# Substitutions in an antibody Fv against a Priestia HMA domain-containing protein

The target is an HMA domain-containing protein from Priestia: MLQVQLDILGMSKHYSVSFIREKMLTLKGVISSDIFLKHKKVKITYNPEVITLNKIINTIEEEGYAVIHVKR

The starting Fv, numbered sequentially along each chain: VH: QVQLVQSGAEVKKPGASVKVSCKASGYSLTNLLIHWVRQAPGQRLEWMGWIVPSSGRTKYSQKFQGRVTITRDTSASTAYMELSSLRSEDTAVYYCAGIPAYYSDIETLAYWGQGTLVTVSS VL: DIQMTQSPSTLSASVGDRVTITCRASQSLGKYVAWYQQKPGKAPKLLIYDSSKLQSGVPSRFSGSGSGTEFTLTISSLQPDDFATYYCQQELIFPFTFGQGTKVEIK

Backbone model:
């Protein structure tokens, strides 16, 4: 089980936060997501045997958002 | 305070490629999301893609997928856009534009390069 | 992609006139529209973001309003420096899309 922190451009917008939260719920292997709107950060706990970090990032970016920083 | 300075105008023949540079100063390139946007004569602005300069990750408009490549050299504080298989319809002014990554409530294209005219003619 | 439609395409006005430009979106944007001014041979300049927030250094005669699918840019008293083309742009999600522009000509 791994944790990652993502900075997402546009996340301060209410629609973007709801949309990102809903998308994360559709991904098997994502265990939790913690949204820190004030700091434009999402912390994701995921099972790397089920889903890759690249799949998580690509899912967000396919919806038209930019992941600008990745920190473990 | 952010300045984006682009390379000069280019004249190309159909089928050629063009590579436009965009040098950032007054701010770290890695603190921006860099977009490429073009404007054909008399037409609206059209988004081409973006790059995250710290990681090199890119996203392209479907219209340009397969023809556009956006890169960067962080040591030179410079982003690049290359467009291949040029056609006359690609005649446009090409802009780089920046969105601040943090320490701003502005999440749109606040900083613009001066533009690079690319003319494609036979 | 979100379609942005501006009206009018061209507008003629005198110095001192109140000018209003409208922008419609193909889906709800909340308040996430930006407005740009572009003069011939120059890059676009950000005027307004989040529908109504004035970018630093932009004169207070410029204002924006709207939410959902309909947005306006207003110039309260047109000045000679305001001769330009104006674009709306949705700032909700990529790809950012722009209106076709409104050219403001001074009589």
């Amino acid at each position: 089980m791994l944790q990652v922190q993502l900075d997402i451009l546009g996340m301060s917008k209410h629609y973007s936060v709801s949309f990102i939260r809903e998308k994360m719920l559709t991904l098997k292997g994502v265990i939790s997501s913690d949204i820190f709107l004030k700091h434009k950060k999402v912390k994701i706990t995921y099972n790397p045997e089920v889903i890759t970090l690249n799949k998580i990032i690509n899912t967000i970016e396919e919806e038209g958002y930019a992941v600008i920083h990745v920190k473990r | 305070q952010v300045q984006l300075v682009q390379s000069g105008a280019e004249v190309k023949k159909p089928g050629a490629s063009v590579k436009v540079s965009c040098k950032a100063s007054g701010y770290s390139l890695t603190n921006l999301l860099i977009h490429w946007v073009r404007q054909a004569p008399g037409q609206r602005l059209e988004w081409m893609g973006w790059i995250v300069p710290s990681s090199g990750r890119t996203k392209y408009s479907q219209k340009f997928q397969g023809r556009v490549t956006i890169t960067r050299d962080t040591s030179a504080s410079t982003a690049y856009m290359e467009l291949s298989s040029l056609r006359s319809e690609d005649t446009a002014v090409y802009y780089c534009a920046g969105i601040p990554a943090y320490y701003s409530d502005i999440e749109t294209l606040a900083y613009w390069g001066q533009g690079t005219l690319v003319t494609v003619s036979s | 992609d979100i379609q942005m439609t501006q009206s009018p395409s061209t507008l003629s006005a005198s110095v001192g006139d109140r000018v209003t430009i409208t922008c419609r979106a193909s889906q709800s944007l909340g308040k996430y529209v930006a407005w740009y001014q572009q003069k011939p041979g120059k890059a676009p300049k950000l005027l307004i973001y989040d529908s109504s927030k004035l970018q630093s250094g932009v004169p207070s005669r410029f204002s924006g309003s709207g939410s959902g699918t309909e947005f306006t840019l207003t110039i309260s008293s047109l000045q000679p420096d305001d001769f330009a083309t104006y674009y709306c742009q949705q700032e909700l999600i990529f790809p950012f899309t722009f209106g076709q522009g409104t050219k403001v000509e001074i009589k």

All structures and substitution effects here are computed predictions, not measurements.

## Light p.Gly30Glu

If light p.Gly30Glu is made, the Fv is predicted to bind the target worse. Light Gly30, in CDR-L1, has no stable contact with the target, and the glutamate design cannot be placed on the target with confidence. The contacts therefore leave the loss unexplained, and the starting Fv remains the running best.

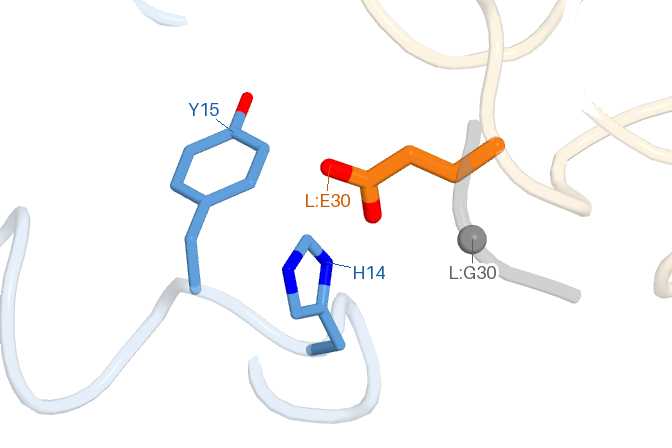
Light p.Gly30Glu near target His14 and Tyr15, with the old residue gray, the new one orange and target residues blue. Throughout, dashed lines are the polar contacts of just the one model drawn; the text follows the consensus of the predictions, so the two can differ.

## Heavy p.Ile99Ser

Under heavy p.Ile99Ser, predicted affinity moves sharply downward. Heavy Ile99 in CDR-H3 rests against target Leu9, a pairing of two hydrophobic side chains. A small, polar serine would probably leave that leucine poorly covered, although this design has no reliable bound structure to confirm it. Isoleucine stays.

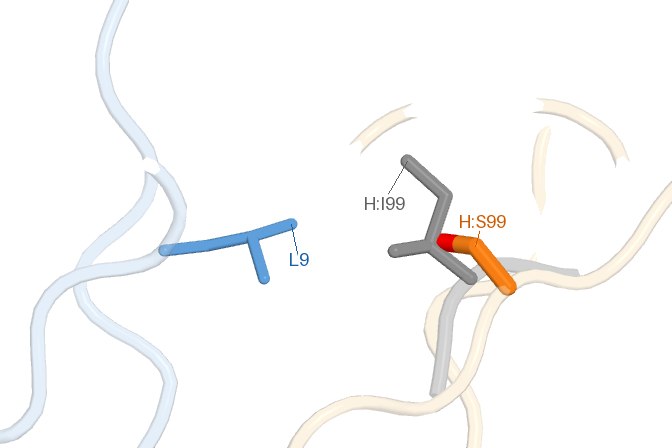
Heavy p.Ile99Ser beside target Leu9, with the variant superimposed on the earlier design's pose.

## Light p.Pro95Arg

With light p.Pro95Arg, computed affinity increases relative to the running best. The proline in CDR-L3 makes no lasting target contact, whereas arginine hydrogen bonds to the backbone of target Glu62.

Other contacts shift too. Heavy Ser54 gains a hydrogen bond to the backbone of target Ile68, heavy Lys59 forms a salt bridge with target Glu62, and light Phe94 trades packing against target Gly64 for Gly10. The benefit could come from arginine itself or from freeing the loop of proline's backbone constraint. This design becomes the running best.

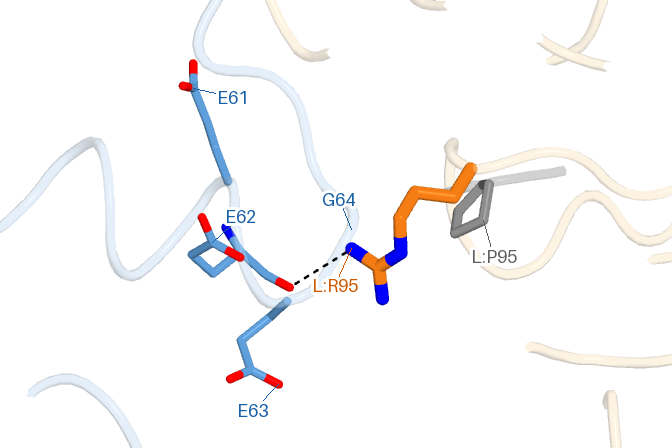
Light p.Pro95Arg with target Glu61, Glu62, Glu63 and Gly64.

## Light p.Gly30Ser

Should light p.Gly30Ser be adopted, the target is expected to be held about equally tightly. Neither residue engages the target consistently. Since serine is tolerated, the earlier loss with glutamate may reflect its size or charge more than a strict need for glycine. The substitution is not carried forward.

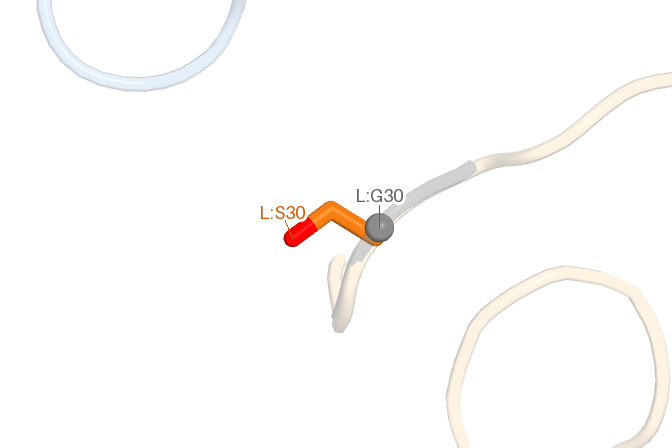
Light p.Gly30Ser, with no target residue near enough to draw.

## Heavy p.Tyr102Arg

Once heavy p.Tyr102Arg is made, the modelled interaction is preserved roughly as in the running best. The CDR-H3 tyrosine lies against target Ile68, while arginine finds no regular partner. That contact seems dispensable, perhaps because heavy Val52 also covers the same isoleucine. The running best keeps tyrosine.

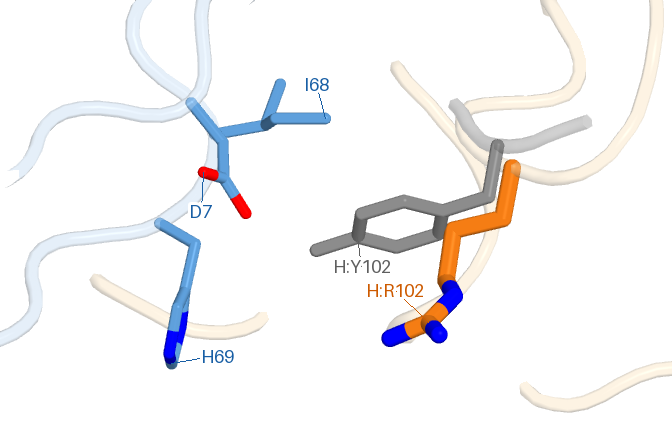
Heavy p.Tyr102Arg with target Asp7, Ile68 and His69.

## Light p.Arg95Thr

If light p.Arg95Thr is made, the Fv is predicted to bind about equally well. Threonine gives up the hydrogen bond to the backbone of target Glu62 and makes no persistent contact of its own, while light Tyr32 gains a hydrogen bond to the backbone of target Ser12.

This suggests that the earlier improvement owes more to removing proline than to adding arginine, though the new bond from light Tyr32 could also be compensating. Arginine is retained.

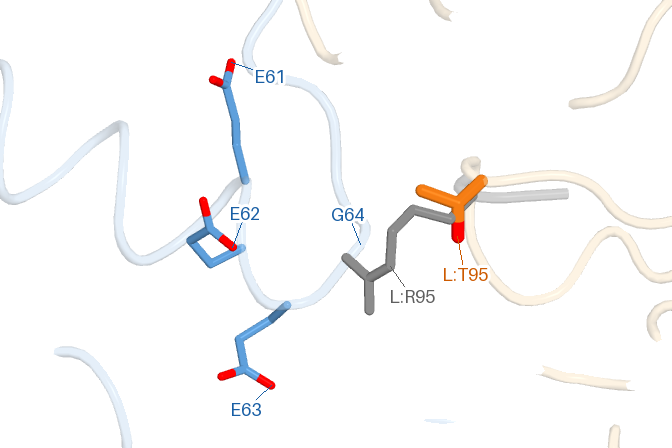
Light p.Arg95Thr with target Glu61, Glu62, Glu63 and Gly64.

## Light p.Leu92Arg

Under light p.Leu92Arg, predicted affinity moves upward. In the running best, this CDR-L3 leucine only grazes target Lys13; arginine brushes target Lys13 and His14. Such faint contacts do not explain the gain. A flexible, polar side chain may simply suit a position where leucine has little to bury itself against. The substitution joins light p.Pro95Arg in the running best.

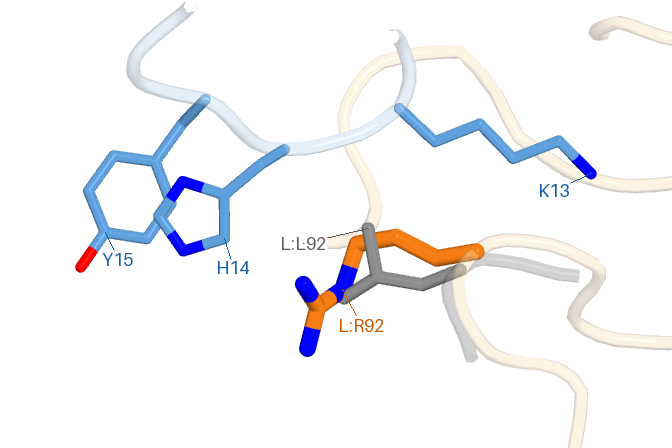
Light p.Leu92Arg with target Lys13, His14 and Tyr15.

## Heavy p.Arg57Trp

With heavy p.Arg57Trp, computed affinity falls far below that of the running best. Heavy Arg57 in CDR-H2 is well matched to a target helix: it hydrogen bonds to Asn54 and Asn58, lies along Ile57 and forms a salt bridge with Glu61.

Tryptophan touches the same target residues and hydrogen bonds to Glu61, but loses the charge pairing and the bonds to the asparagines. Heavy Leu33 also comes away from target Leu9 and Ala66, and heavy Ser54 loses its bond to target Ile68. A new bond from light Arg95 to the backbone of target Glu61 apparently cannot make up for this. Arginine stays.

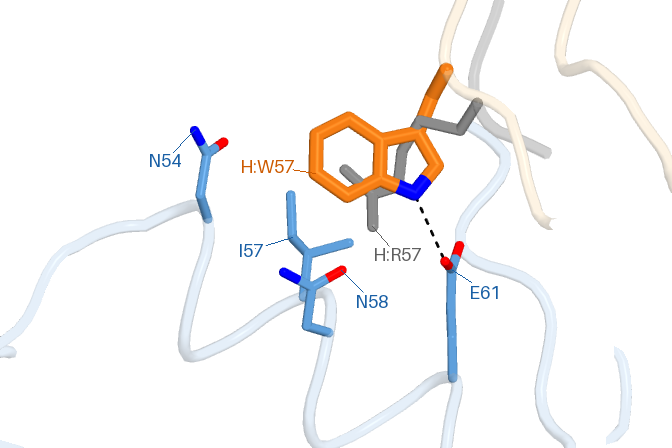
Heavy p.Arg57Trp with target Asn54, Ile57, Asn58 and Glu61.

## Heavy p.Arg57Tyr

Should heavy p.Arg57Tyr be adopted, the target is expected to be held much more weakly. Tyrosine leans on target Ile57 and Val70 but reproduces none of arginine's polar contacts. Heavy Leu33 again loses target Leu9 and Ala66, and the backbone hydrogen bond between heavy Ser104 and target Lys40 disappears, although heavy Glu107 gains a salt bridge with target Lys13. Both aromatic replacements thus seem to disturb packing beyond their own position. The running best is unchanged.

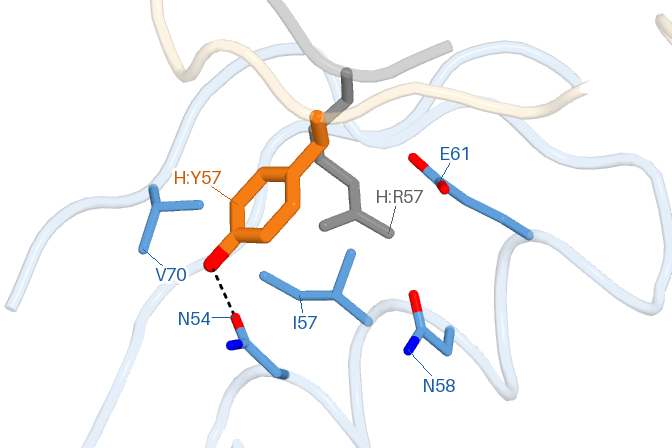
Heavy p.Arg57Tyr with target Asn54, Ile57, Asn58, Glu61 and Val70.

## Light p.Phe94Ser

Once light p.Phe94Ser is made, the modelled interaction is severely undermined. The CDR-L3 phenylalanine covers target Leu9, Gly10, Tyr65 and Ala66, and its backbone hydrogen bonds to that of target Gly64. Serine keeps this bond and adds another to the same glycine, but the ring's packing is gone.

Heavy Leu33 also loses target Ala66 and heavy Ser104 loses target Lys40, while heavy Glu107 pairs with target Lys13. Extra polar contacts appear to be a poor exchange for buried nonpolar surface here, and phenylalanine is kept.

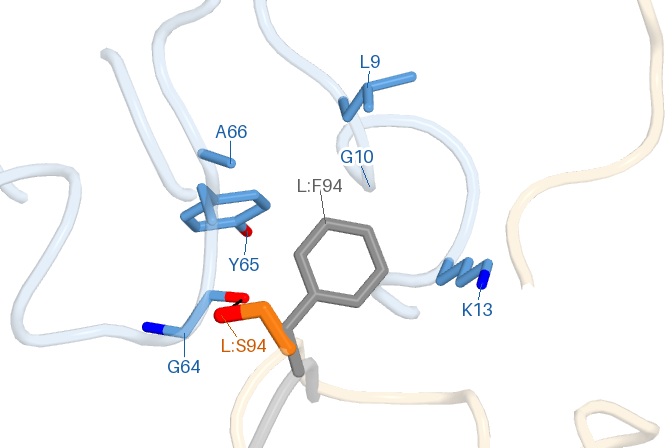
Light p.Phe94Ser with target Leu9, Gly10, Lys13, Gly64, Tyr65 and Ala66.

## Heavy p.Arg57Gly

If heavy p.Arg57Gly is made, the Fv is predicted to bind worse. Without a side chain, the contacts with target Asn54, Ile57, Asn58 and Glu61 vanish. The drop is nevertheless smaller than with tryptophan or tyrosine. A reasonable reading is that losing arginine carries one cost and accommodating a rigid ring adds another. Arginine remains in the running best.

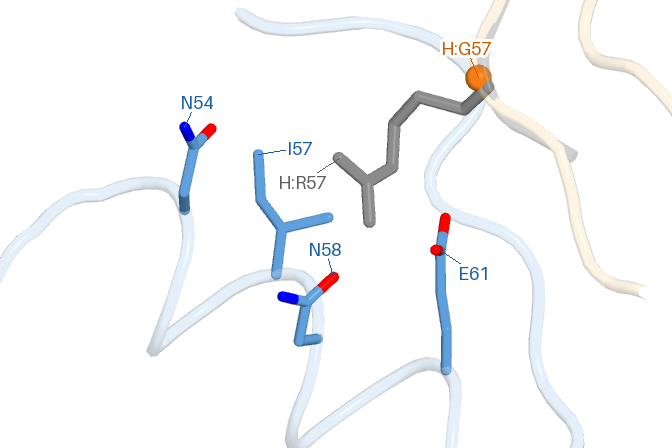
Heavy p.Arg57Gly with target Asn54, Ile57, Asn58 and Glu61.

## Heavy p.Trp50Lys

Under heavy p.Trp50Lys, predicted affinity drops steeply. The CDR-H2 tryptophan sits against target Glu61 and Ala66. Lysine only skims target Tyr65 and Ala66 and forms no salt bridge with Glu61, despite its complementary charge. Heavy Glu107 gains a salt bridge with target Lys13, while heavy Ser104 loses its bond with target Lys40. A thin, charged chain probably cannot fill the space of the broad indole ring, so tryptophan stays.

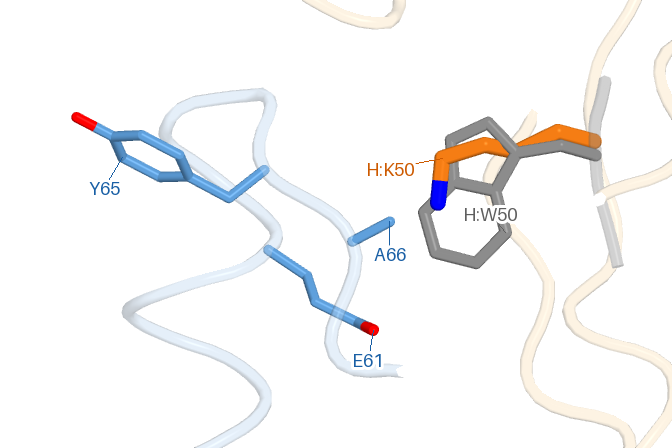
Heavy p.Trp50Lys with target Glu61, Tyr65 and Ala66.

## Heavy p.Ser54Tyr

With heavy p.Ser54Tyr, computed affinity decreases relative to the running best. This CDR-H2 serine hydrogen bonds to the backbone of Ile68 in a target strand. Tyrosine instead reaches target His69, lying against it and hydrogen bonding to it. The short link to the strand's backbone seems to be worth more than these new contacts, and serine is retained.

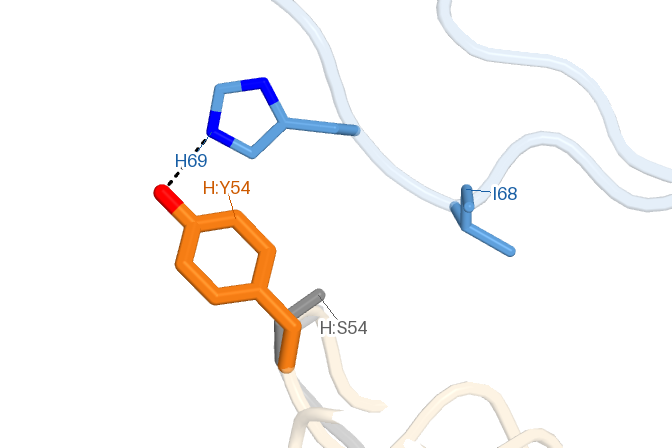
Heavy p.Ser54Tyr with target Ile68 and His69.

## Heavy p.Leu33Tyr

Should heavy p.Leu33Tyr be adopted, the target is expected to be held far more weakly. Both side chains at this CDR-H1 position meet target Leu9 and Ala66, so the differences show up elsewhere. Heavy Trp50 loses target Ala66, light Phe94 loses its backbone bond with target Gly64, and light Arg95 loses its bond to target Glu62. The larger ring probably props the surfaces apart. Leucine stays.

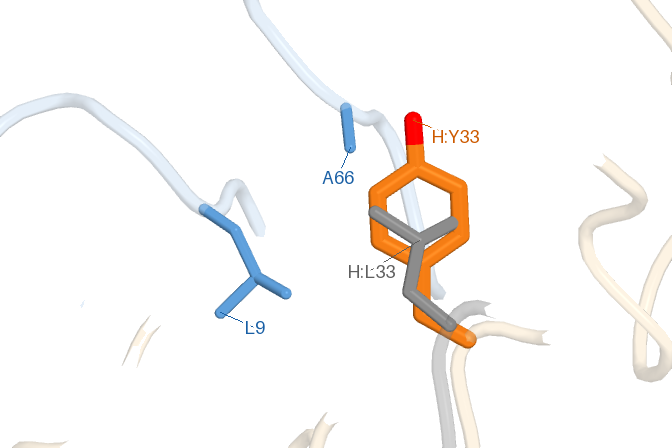
Heavy p.Leu33Tyr with target Leu9 and Ala66.

## Light p.Tyr32Phe

Once light p.Tyr32Phe is made, the modelled interaction is undermined. The CDR-L1 tyrosine rests on target Lys13 and hydrogen bonds to the backbone of target Ser12. Phenylalanine preserves the packing but cannot make that bond. Because the residues differ only by a hydroxyl, the bond is the likely source of the difference. The substitution is not carried forward.

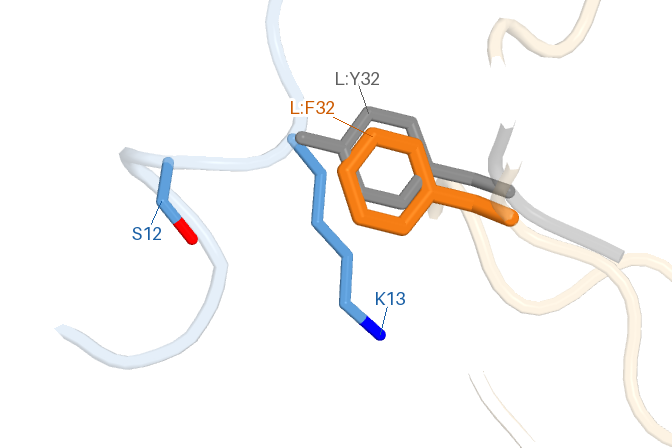
Light p.Tyr32Phe with target Ser12 and Lys13.

## Light p.Leu92Arg and light p.Pro95Arg together

The best design overall carries these two CDR-L3 substitutions. Its interface is modelled with confidence, and it is predicted to bind far better than the starting Fv.

Its sequence: VH: QVQLVQSGAEVKKPGASVKVSCKASGYSLTNLLIHWVRQAPGQRLEWMGWIVPSSGRTKYSQKFQGRVTITRDTSASTAYMELSSLRSEDTAVYYCAGIPAYYSDIETLAYWGQGTLVTVSS VL: DIQMTQSPSTLSASVGDRVTITCRASQSLGKYVAWYQQKPGKAPKLLIYDSSKLQSGVPSRFSGSGSGTEFTLTISSLQPDDFATYYCQQERIFRFTFGQGTKVEIK

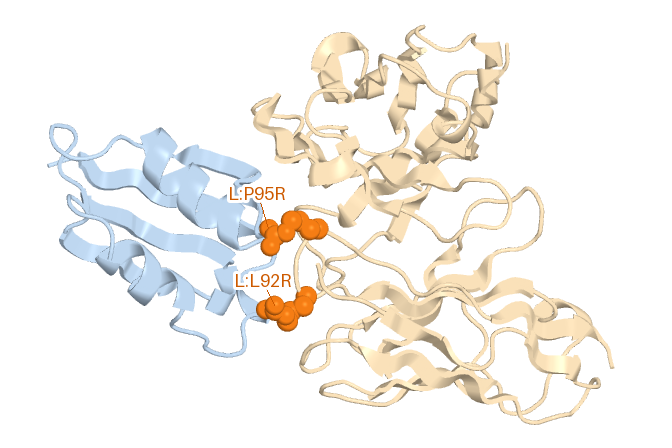
The whole final complex, with the target pale blue, the Fv pale orange, and light Arg92 and Arg95 as orange spheres.

## What this target wants from a binder

The predictions favor closely fitted hydrophobic cover over target Leu9 and Ala66, supplied by aliphatic heavy Leu33 and Ile99 and aromatic heavy Trp50 and light Phe94. Smaller polar or charged replacements fare badly in this group, as does the bulkier tyrosine at heavy 33.

Around that patch, they favor specific polar partners: arginine at heavy 57 for the target helix bearing Asn54, Asn58 and Glu61, a small serine at heavy 54 for the backbone of target Ile68, and tyrosine at light 32 for the backbone of target Ser12. Aromatics at heavy 57, tyrosine at heavy 54 and glutamate at light 30 are best avoided.

The predicted gains come from CDR-L3 positions with little direct contact. Light 92 prefers arginine to leucine, and light 95 does better with arginine than with proline, with threonine serving about as well as arginine.